The target is RNA polymerase sigma factor 70 region 4 type 2 domain-containing protein, from Arcobacteraceae.

Target sequence: MNFTNSIQKHITKLVGTLKSEEELQEVLKRKFTRKEYKTFIAFEEGKSIDEIKSIVRDDEETIQKHYQTAIKKLNQELFKRELIALSFE

Starting nanobody, numbered sequentially along the chain: QVQLVESGGGLVQAGGSLRLSCAASGFTSDDYFMNWFRRAPGKEREFVAAILWSDGRTFYTDSVQGRFTISRDHAKNTVSLQMNSLRPEDTAVYYCAALVAGSDDPYPYWGQGTRVTVSA

In silico complex, binder last:
Amino acid sequence: MNFTNSIQKHITKLVGTLKSEEELQEVLKRKFTRKEYKTFIAFEEGKSIDEIKSIVRDDEETIQKHYQTAIKKLNQELFKRELIALSFE
Amino acid sequence: QVQLVESGGGLVQAGGSLRLSCAASGFTSDDYFMNWFRRAPGKEREFVAAILWSDGRTFYTDSVQGRFTISRDHAKNTVSLQMNSLRPEDTAVYYCAALVAGSDDPYPYWGQGTRVTVSA
């Protein structure tokens, strides 16, 4: 799992530099619900829908909604502020 | 009003390929999953594949993994299902369906379906 790449892919406008991989994971664990986190990780790792259904214990519709909610959270301004490190320029 | 129209179904021999298309109109945002479902005669409808319109992330049921590819075309507002290495078990009516964020209804938008027949 590359948290930097996965997060950057989903953010429409990002100002600043992302935190380290470990810090990004910690933010996601804290700010996502458990099901949102499991779903996001599984999708980003390329797991099949049947595997994700087993991991999260929800149907494909609910899993799709978990993933959409995780992506929406990544684009919230307060959430983005938690992801940003100090600027180096 | 959201409208979904499938095309590309037909008769094909086992081992062959077919490409289905779903033309989408009436969406007001990019925040939706486009899905393919299928229903074989006498069976329940089953999930086949999905793509998140906004980022192109894809998902497949295990039985089609590696054989089918779902894709999107932003310019044409279409979603396609490339079906390779077809088997008689893939014979079904294929439906395009959309899941829009915030909807209480499961898959509130459906196409009319396109028939795929795979002969031995």

All structures and binding outcomes here are computational predictions, not experimental measurements.

## Variant 1: L99R/A101N

L99R/A101N is predicted to weaken binding relative to the starting design and is not kept. Both mutations make the binder's CDR3 loop more polar. Neither design is placed reliably on the target, so contacts cannot explain the decline.

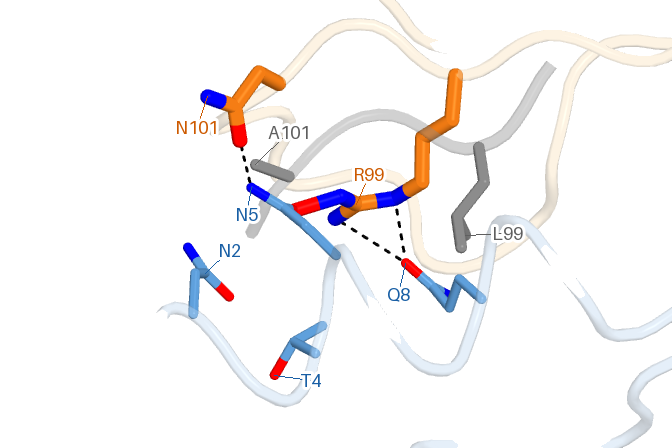
L99R/A101N near target Asn2, Thr4, Asn5 and Gln8, with the old binder laid onto the new pose (old side chains gray, new ones orange, target residues blue). These views use one predicted model apiece and draw its polar contacts as dashes; the text counts only contacts that most of the models share.

## Variant 2: P108F

P108F has a large positive predicted effect and becomes the best design so far. The nanobody now adopts a defined pose, with Phe108 in CDR3 resting against target Glu61 and Lys65. The ring probably covers the hydrocarbon portions of these charged side chains, which proline is less able to reach.

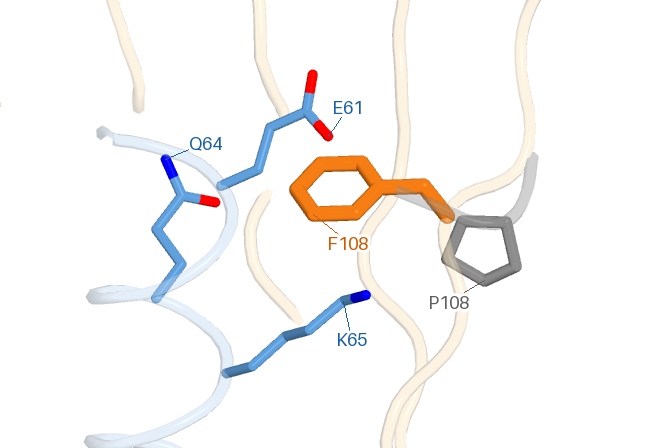
P108F with target Glu61, Gln64 and Lys65, the old binder superimposed on the new pose.

## Variant 3: S54G/A101G

S54G/A101G is predicted to be advantageous, and both mutations are carried forward. Neither position 54 in CDR2 nor position 101 in CDR3 touches the target consistently, before or after. Glycine may ease the loops into a better conformation, but the contacts offer no explanation and neither mutation is isolated.

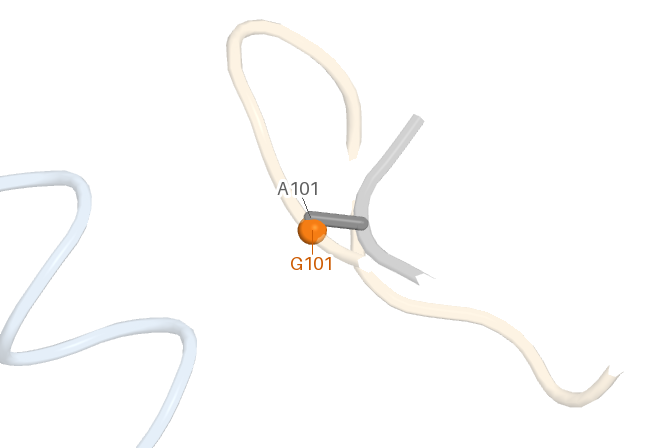
A101G, with no target residue close enough to be drawn.

## Variant 4: S103G

S103G is predicted to be tolerated, with no clear gain, and is not kept. The backbone hydrogen bond at this CDR3 position moves from target Lys72 to Thr69, and binder Pro106 loses contact with target Gln68. The serine side chain appears dispensable.

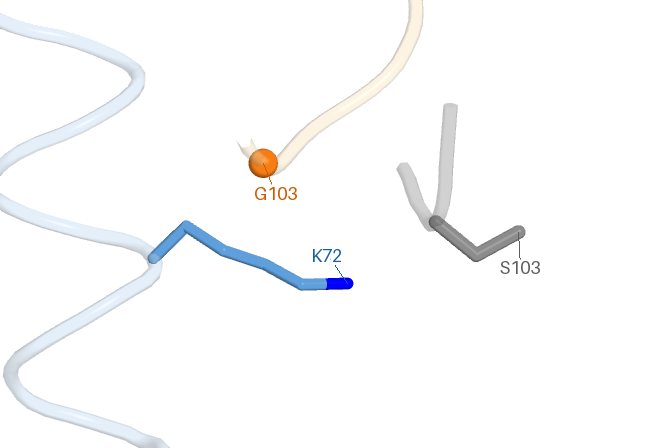
S103G with target Lys72, the old binder superimposed on the new pose.

## Variant 5: D31T/D105Y

D31T/D105Y is predicted to be highly damaging and is dropped. In the best design so far, Asp31 in CDR1 only grazes target His10, Gln68 and Ile71, and Asp105 in CDR3 grazes target Lys72. The variant has no reliable pose. Lost attraction to the lysine may contribute, though such marginal contacts explain little.

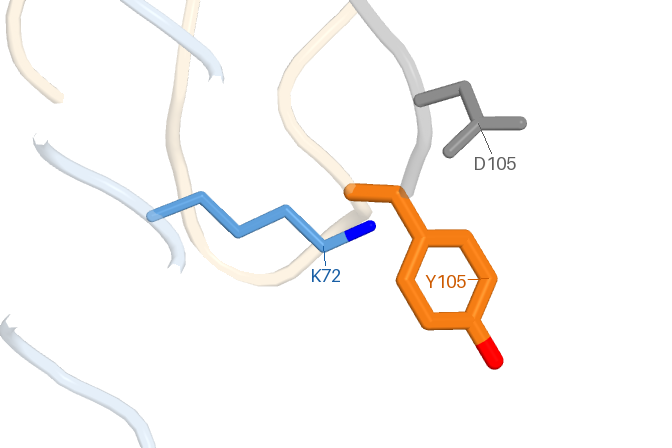
D105Y with target Lys72, the variant laid onto the earlier pose.

## Variant 6: F33Y/D55N

The predicted effect of F33Y/D55N is strongly negative, and the pair is discarded. Beforehand, Phe33 in CDR1 nestles among target Phe43, Gln64, Tyr67 and Gln68, while Asp55 in CDR2 just reaches target Lys9. Afterwards the pose is uncertain. An added hydroxyl may fit poorly in that crowded site, but D55N could also be responsible.

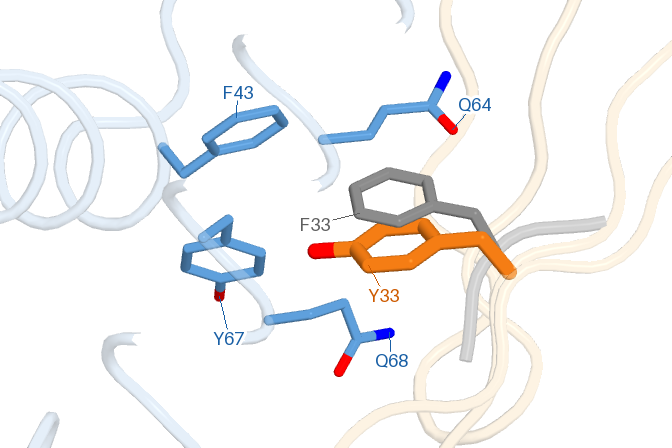
F33Y with target Phe43, Gln64, Tyr67 and Gln68, the variant laid onto the earlier pose.

## Variant 7: F59E

F59E is predicted to weaken binding greatly and is not kept. Phe59 in CDR2 lies against target Phe43 and Ile49, and with glutamate no dependable pose remains. This hydrophobic patch probably cannot compensate a carboxylate for losing its surrounding water.

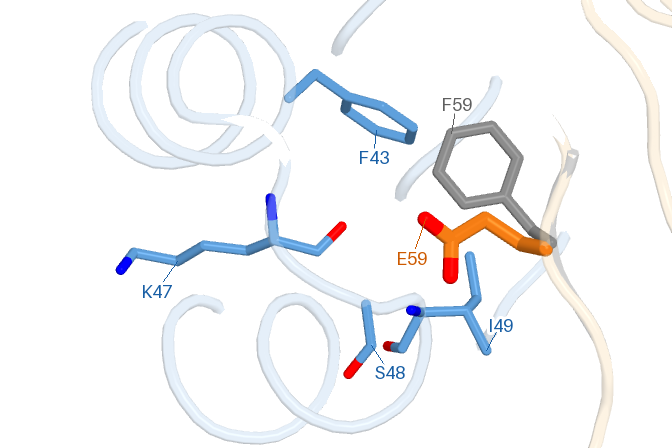
F59E with target Phe43, Lys47, Ser48 and Ile49, the variant laid onto the earlier pose.

## Variant 8: L99Q

L99Q is predicted to be severely damaging, so leucine stays. Leu99 in CDR3 sits against target Gln64, Lys65 and Gln68, whereas the glutamine variant cannot be placed with confidence. Although these target residues have polar tips, their hydrocarbon stems seem to favor a nonpolar partner.

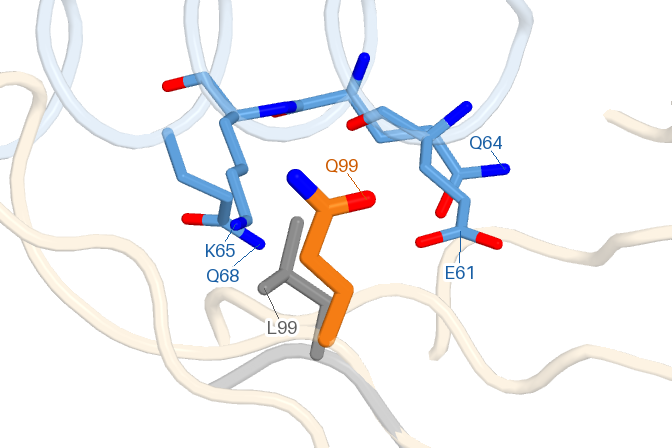
L99Q with target Glu61, Gln64, Lys65 and Gln68, the variant laid onto the earlier pose.

## Variant 9: N35L

N35L has a large negative predicted effect and is dropped. Asn35 in CDR1 forms a hydrogen bond with target Gln64, and the variant lacks a defined pose. Leucine is similar in size but has no polar group, which plausibly leaves the glutamine's amide without a partner.

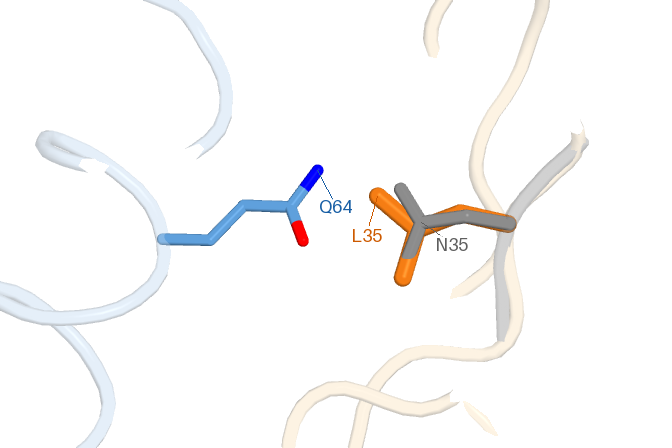
N35L with target Gln64, the variant laid onto the earlier pose.

## Variant 10: D31L

D31L is predicted to strengthen binding and joins the best design so far. Binder Asp31 skims target His10, Gln68 and Ile71, while Leu31 makes no persistent contact. Elsewhere, binder Tyr32 gains contact with target Gln68, and binder Phe108 with target Gln64. The benefit therefore seems indirect, perhaps through a change in how CDR1 settles.

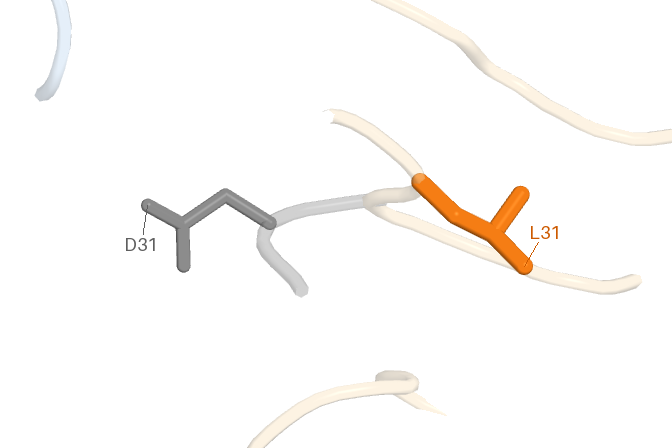
D31L, the old binder superimposed on the new pose, with no target residue close enough to be drawn.

## Variant 11: F33I

The predicted effect of F33I is negative, and phenylalanine is retained. Isoleucine still meets target Gln64 and Gln68 but loses Phe43 and Tyr67, suggesting that the ring is needed to reach these aromatic residues. A new salt bridge between binder Arg57 and target Glu44 does not make up the difference.

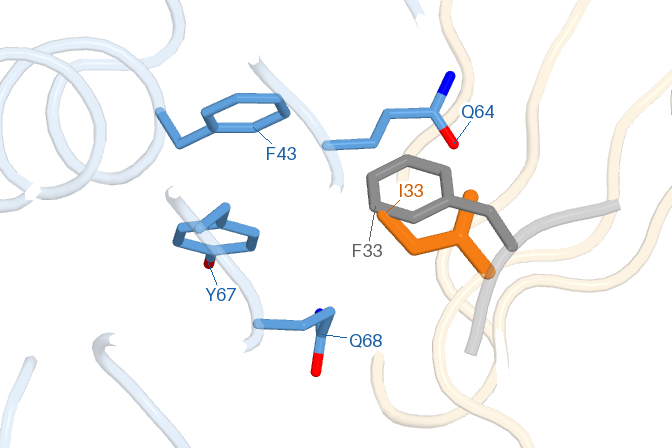
F33I with target Phe43, Gln64, Tyr67 and Gln68.

## Variant 12: D104G/F108W

D104G/F108W is predicted to be damaging and is not adopted. Binder position 104 keeps its backbone hydrogen bond to target Lys72. Binder Trp108 still lies against target Glu61 and Gln64 and adds a hydrogen bond to the Glu61 backbone, but loses Lys65. The larger ring may fit this surface less well.

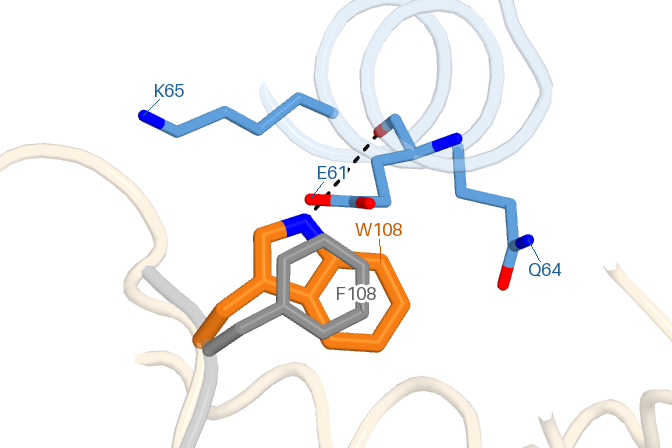
F108W with target Glu61, Gln64 and Lys65.

## Variant 13: D104G

D104G alone is predicted to be tolerated, and the best design so far is unchanged. The hydrogen bond to target Lys72 persists, as expected for one made by the binder's backbone. This points to F108W as the likely cause of the preceding decline.

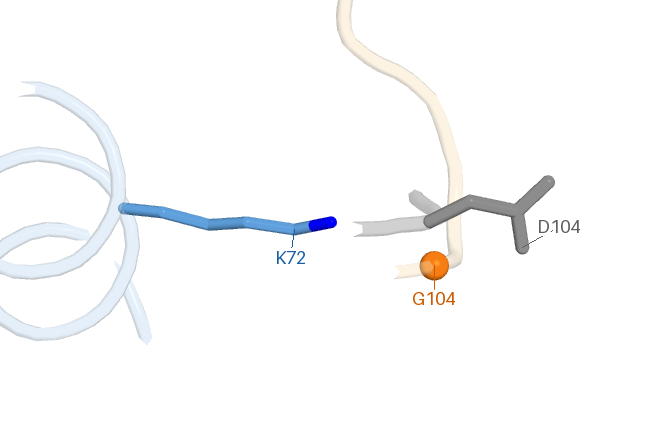
D104G with target Lys72.

## Variant 14: N35R

N35R is predicted to weaken binding sharply and is discarded. The pose in which binder Asn35 bonds to target Gln64 gives way to an uncertain one. Arginine can donate hydrogen bonds, but is probably too long for this site, even with target Glu60 and Glu61 nearby.

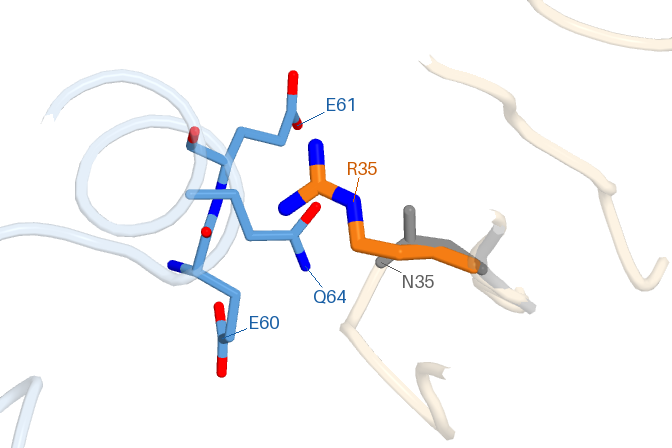
N35R with target Glu60, Glu61 and Gln64, the variant laid onto the earlier pose.

## Variant 15: N35D

N35D has a strongly negative predicted effect, so asparagine stays. Aspartate keeps a hydrogen bond to target Gln64, yet the pose shifts, possibly because its charge is unfavorable near the target's glutamates. Together, the three substitutions suggest that this position needs a small, neutral, polar side chain.

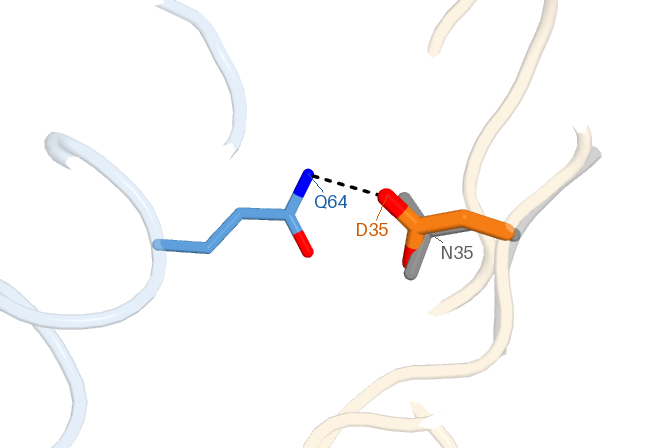
N35D with target Gln64.

## Variant 16: L52I/L99F

L52I/L99F is predicted to be very damaging and is dropped. Leu52 in CDR2 rests on target Tyr67, which isoleucine only brushes. Binder Phe99 meets the same target residues as leucine: Gln64, Lys65 and Gln68. Looser packing at 52 or crowding at 99 could be responsible, and the variant does not separate them.

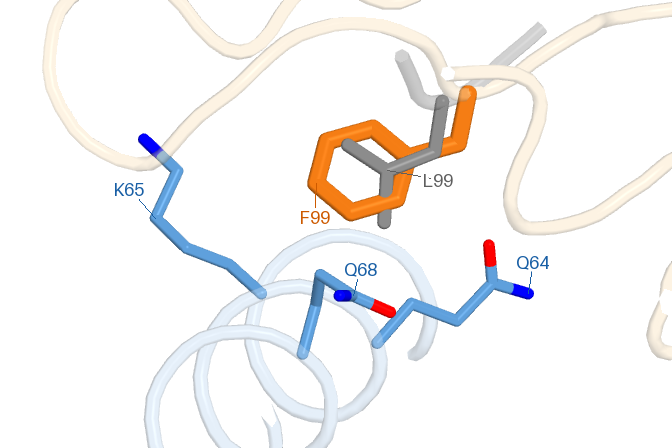
L99F with target Gln64, Lys65 and Gln68.

## Variant 17: R57L

R57L is predicted to weaken binding and is not kept. Arg57 in CDR2 forms hydrogen bonds with target Tyr67 and the backbone of target Phe43, whereas leucine makes no lasting contact. Those bonds apparently outweigh any repulsion between the arginine and nearby target Lys9.

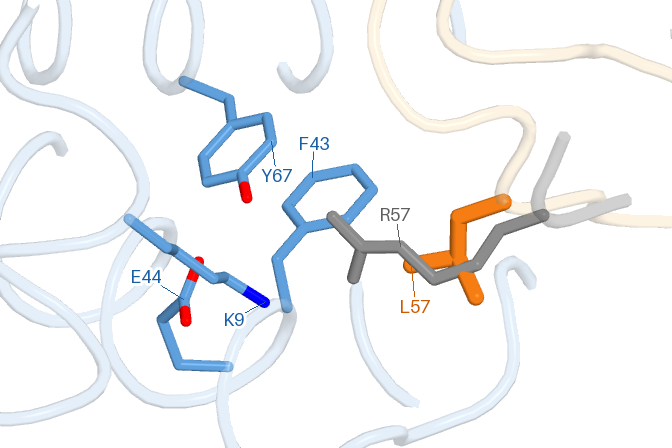
R57L with target Lys9, Phe43, Glu44 and Tyr67.

## Variant 18: Y32A/F108G

The predicted effect of Y32A/F108G is negative, and neither mutation is kept. Binder Ala32 hardly reaches target Gln68, where tyrosine rested, and Gly108 gives up target Glu61, Gln64 and Lys65. The backbone hydrogen bonds from binder Ser103 and Asp104 to target Lys72 also disappear. Binder Leu31 and Leu99 gain backbone hydrogen bonds to target Gln68, and Leu31 meets target Ile71, but these apparently do not replace what is lost.

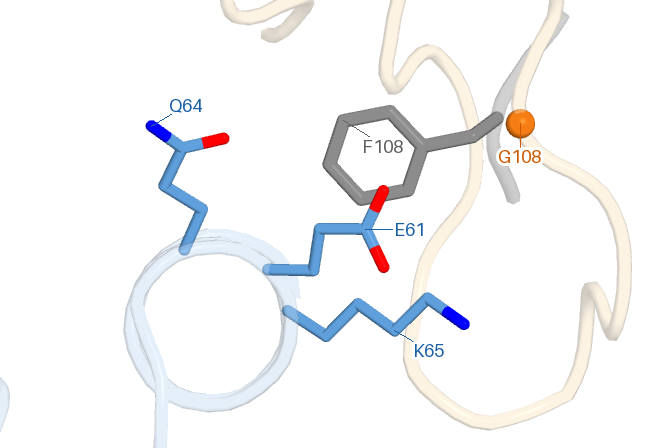
F108G with target Glu61, Gln64 and Lys65.

## The best design and what the target favors

The best design overall carries D31L/S54G/A101G/P108F. It is predicted to bind far better than the starting design, with moderate confidence in the modelled interface.

Final sequence: QVQLVESGGGLVQAGGSLRLSCAASGFTSDLYFMNWFRRAPGKEREFVAAILWGDGRTFYTDSVQGRFTISRDHAKNTVSLQMNSLRPEDTAVYYCAALVGGSDDPYFYWGQGTRVTVSA

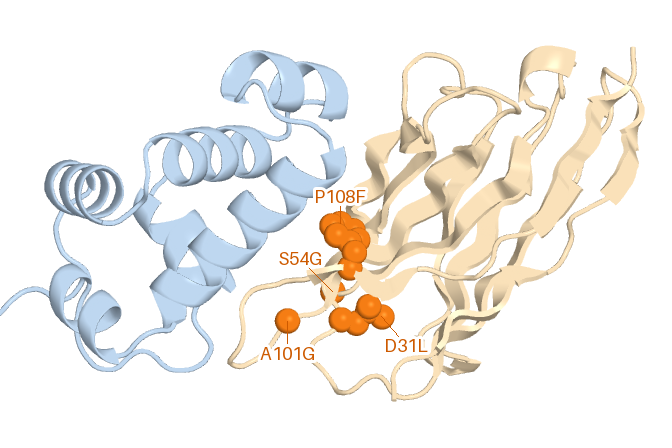
The final complex, with the target pale blue, the binder pale orange and side chains that differ from the start as orange spheres.

The predictions favor nonpolar side chains of the proper shape against the target's helical surface from Glu61 to Gln68 and the patch at Phe43 and Ile49. On the binder, this means phenylalanine at 33, 59 and 108 and leucine at 99. They also favor two polar binder residues: a neutral Asn35 bonding to target Gln64, and Arg57 bonding to target Tyr67 and the Phe43 backbone.

Binder Tyr32 and Leu52 add packing, though neither is tested alone. The untested framework residues Phe37, Arg45 and Trp110 meet target Glu61, the arginine through a salt bridge, and framework Phe47 covers target Ile49 and Glu60. Binder positions 103 and 104 bond through the backbone, and each tolerates glycine. Leu31 and the Gly54/Gly101 pair are favored without consistent target contact.

The predictions disfavor charge at binder position 59, a polar side chain at 99, charged or hydrophobic replacements at 35, and leucine at 57. Hydrophobicity alone seems insufficient, since isoleucine at 33 and probably tryptophan at 108 fare worse than phenylalanine.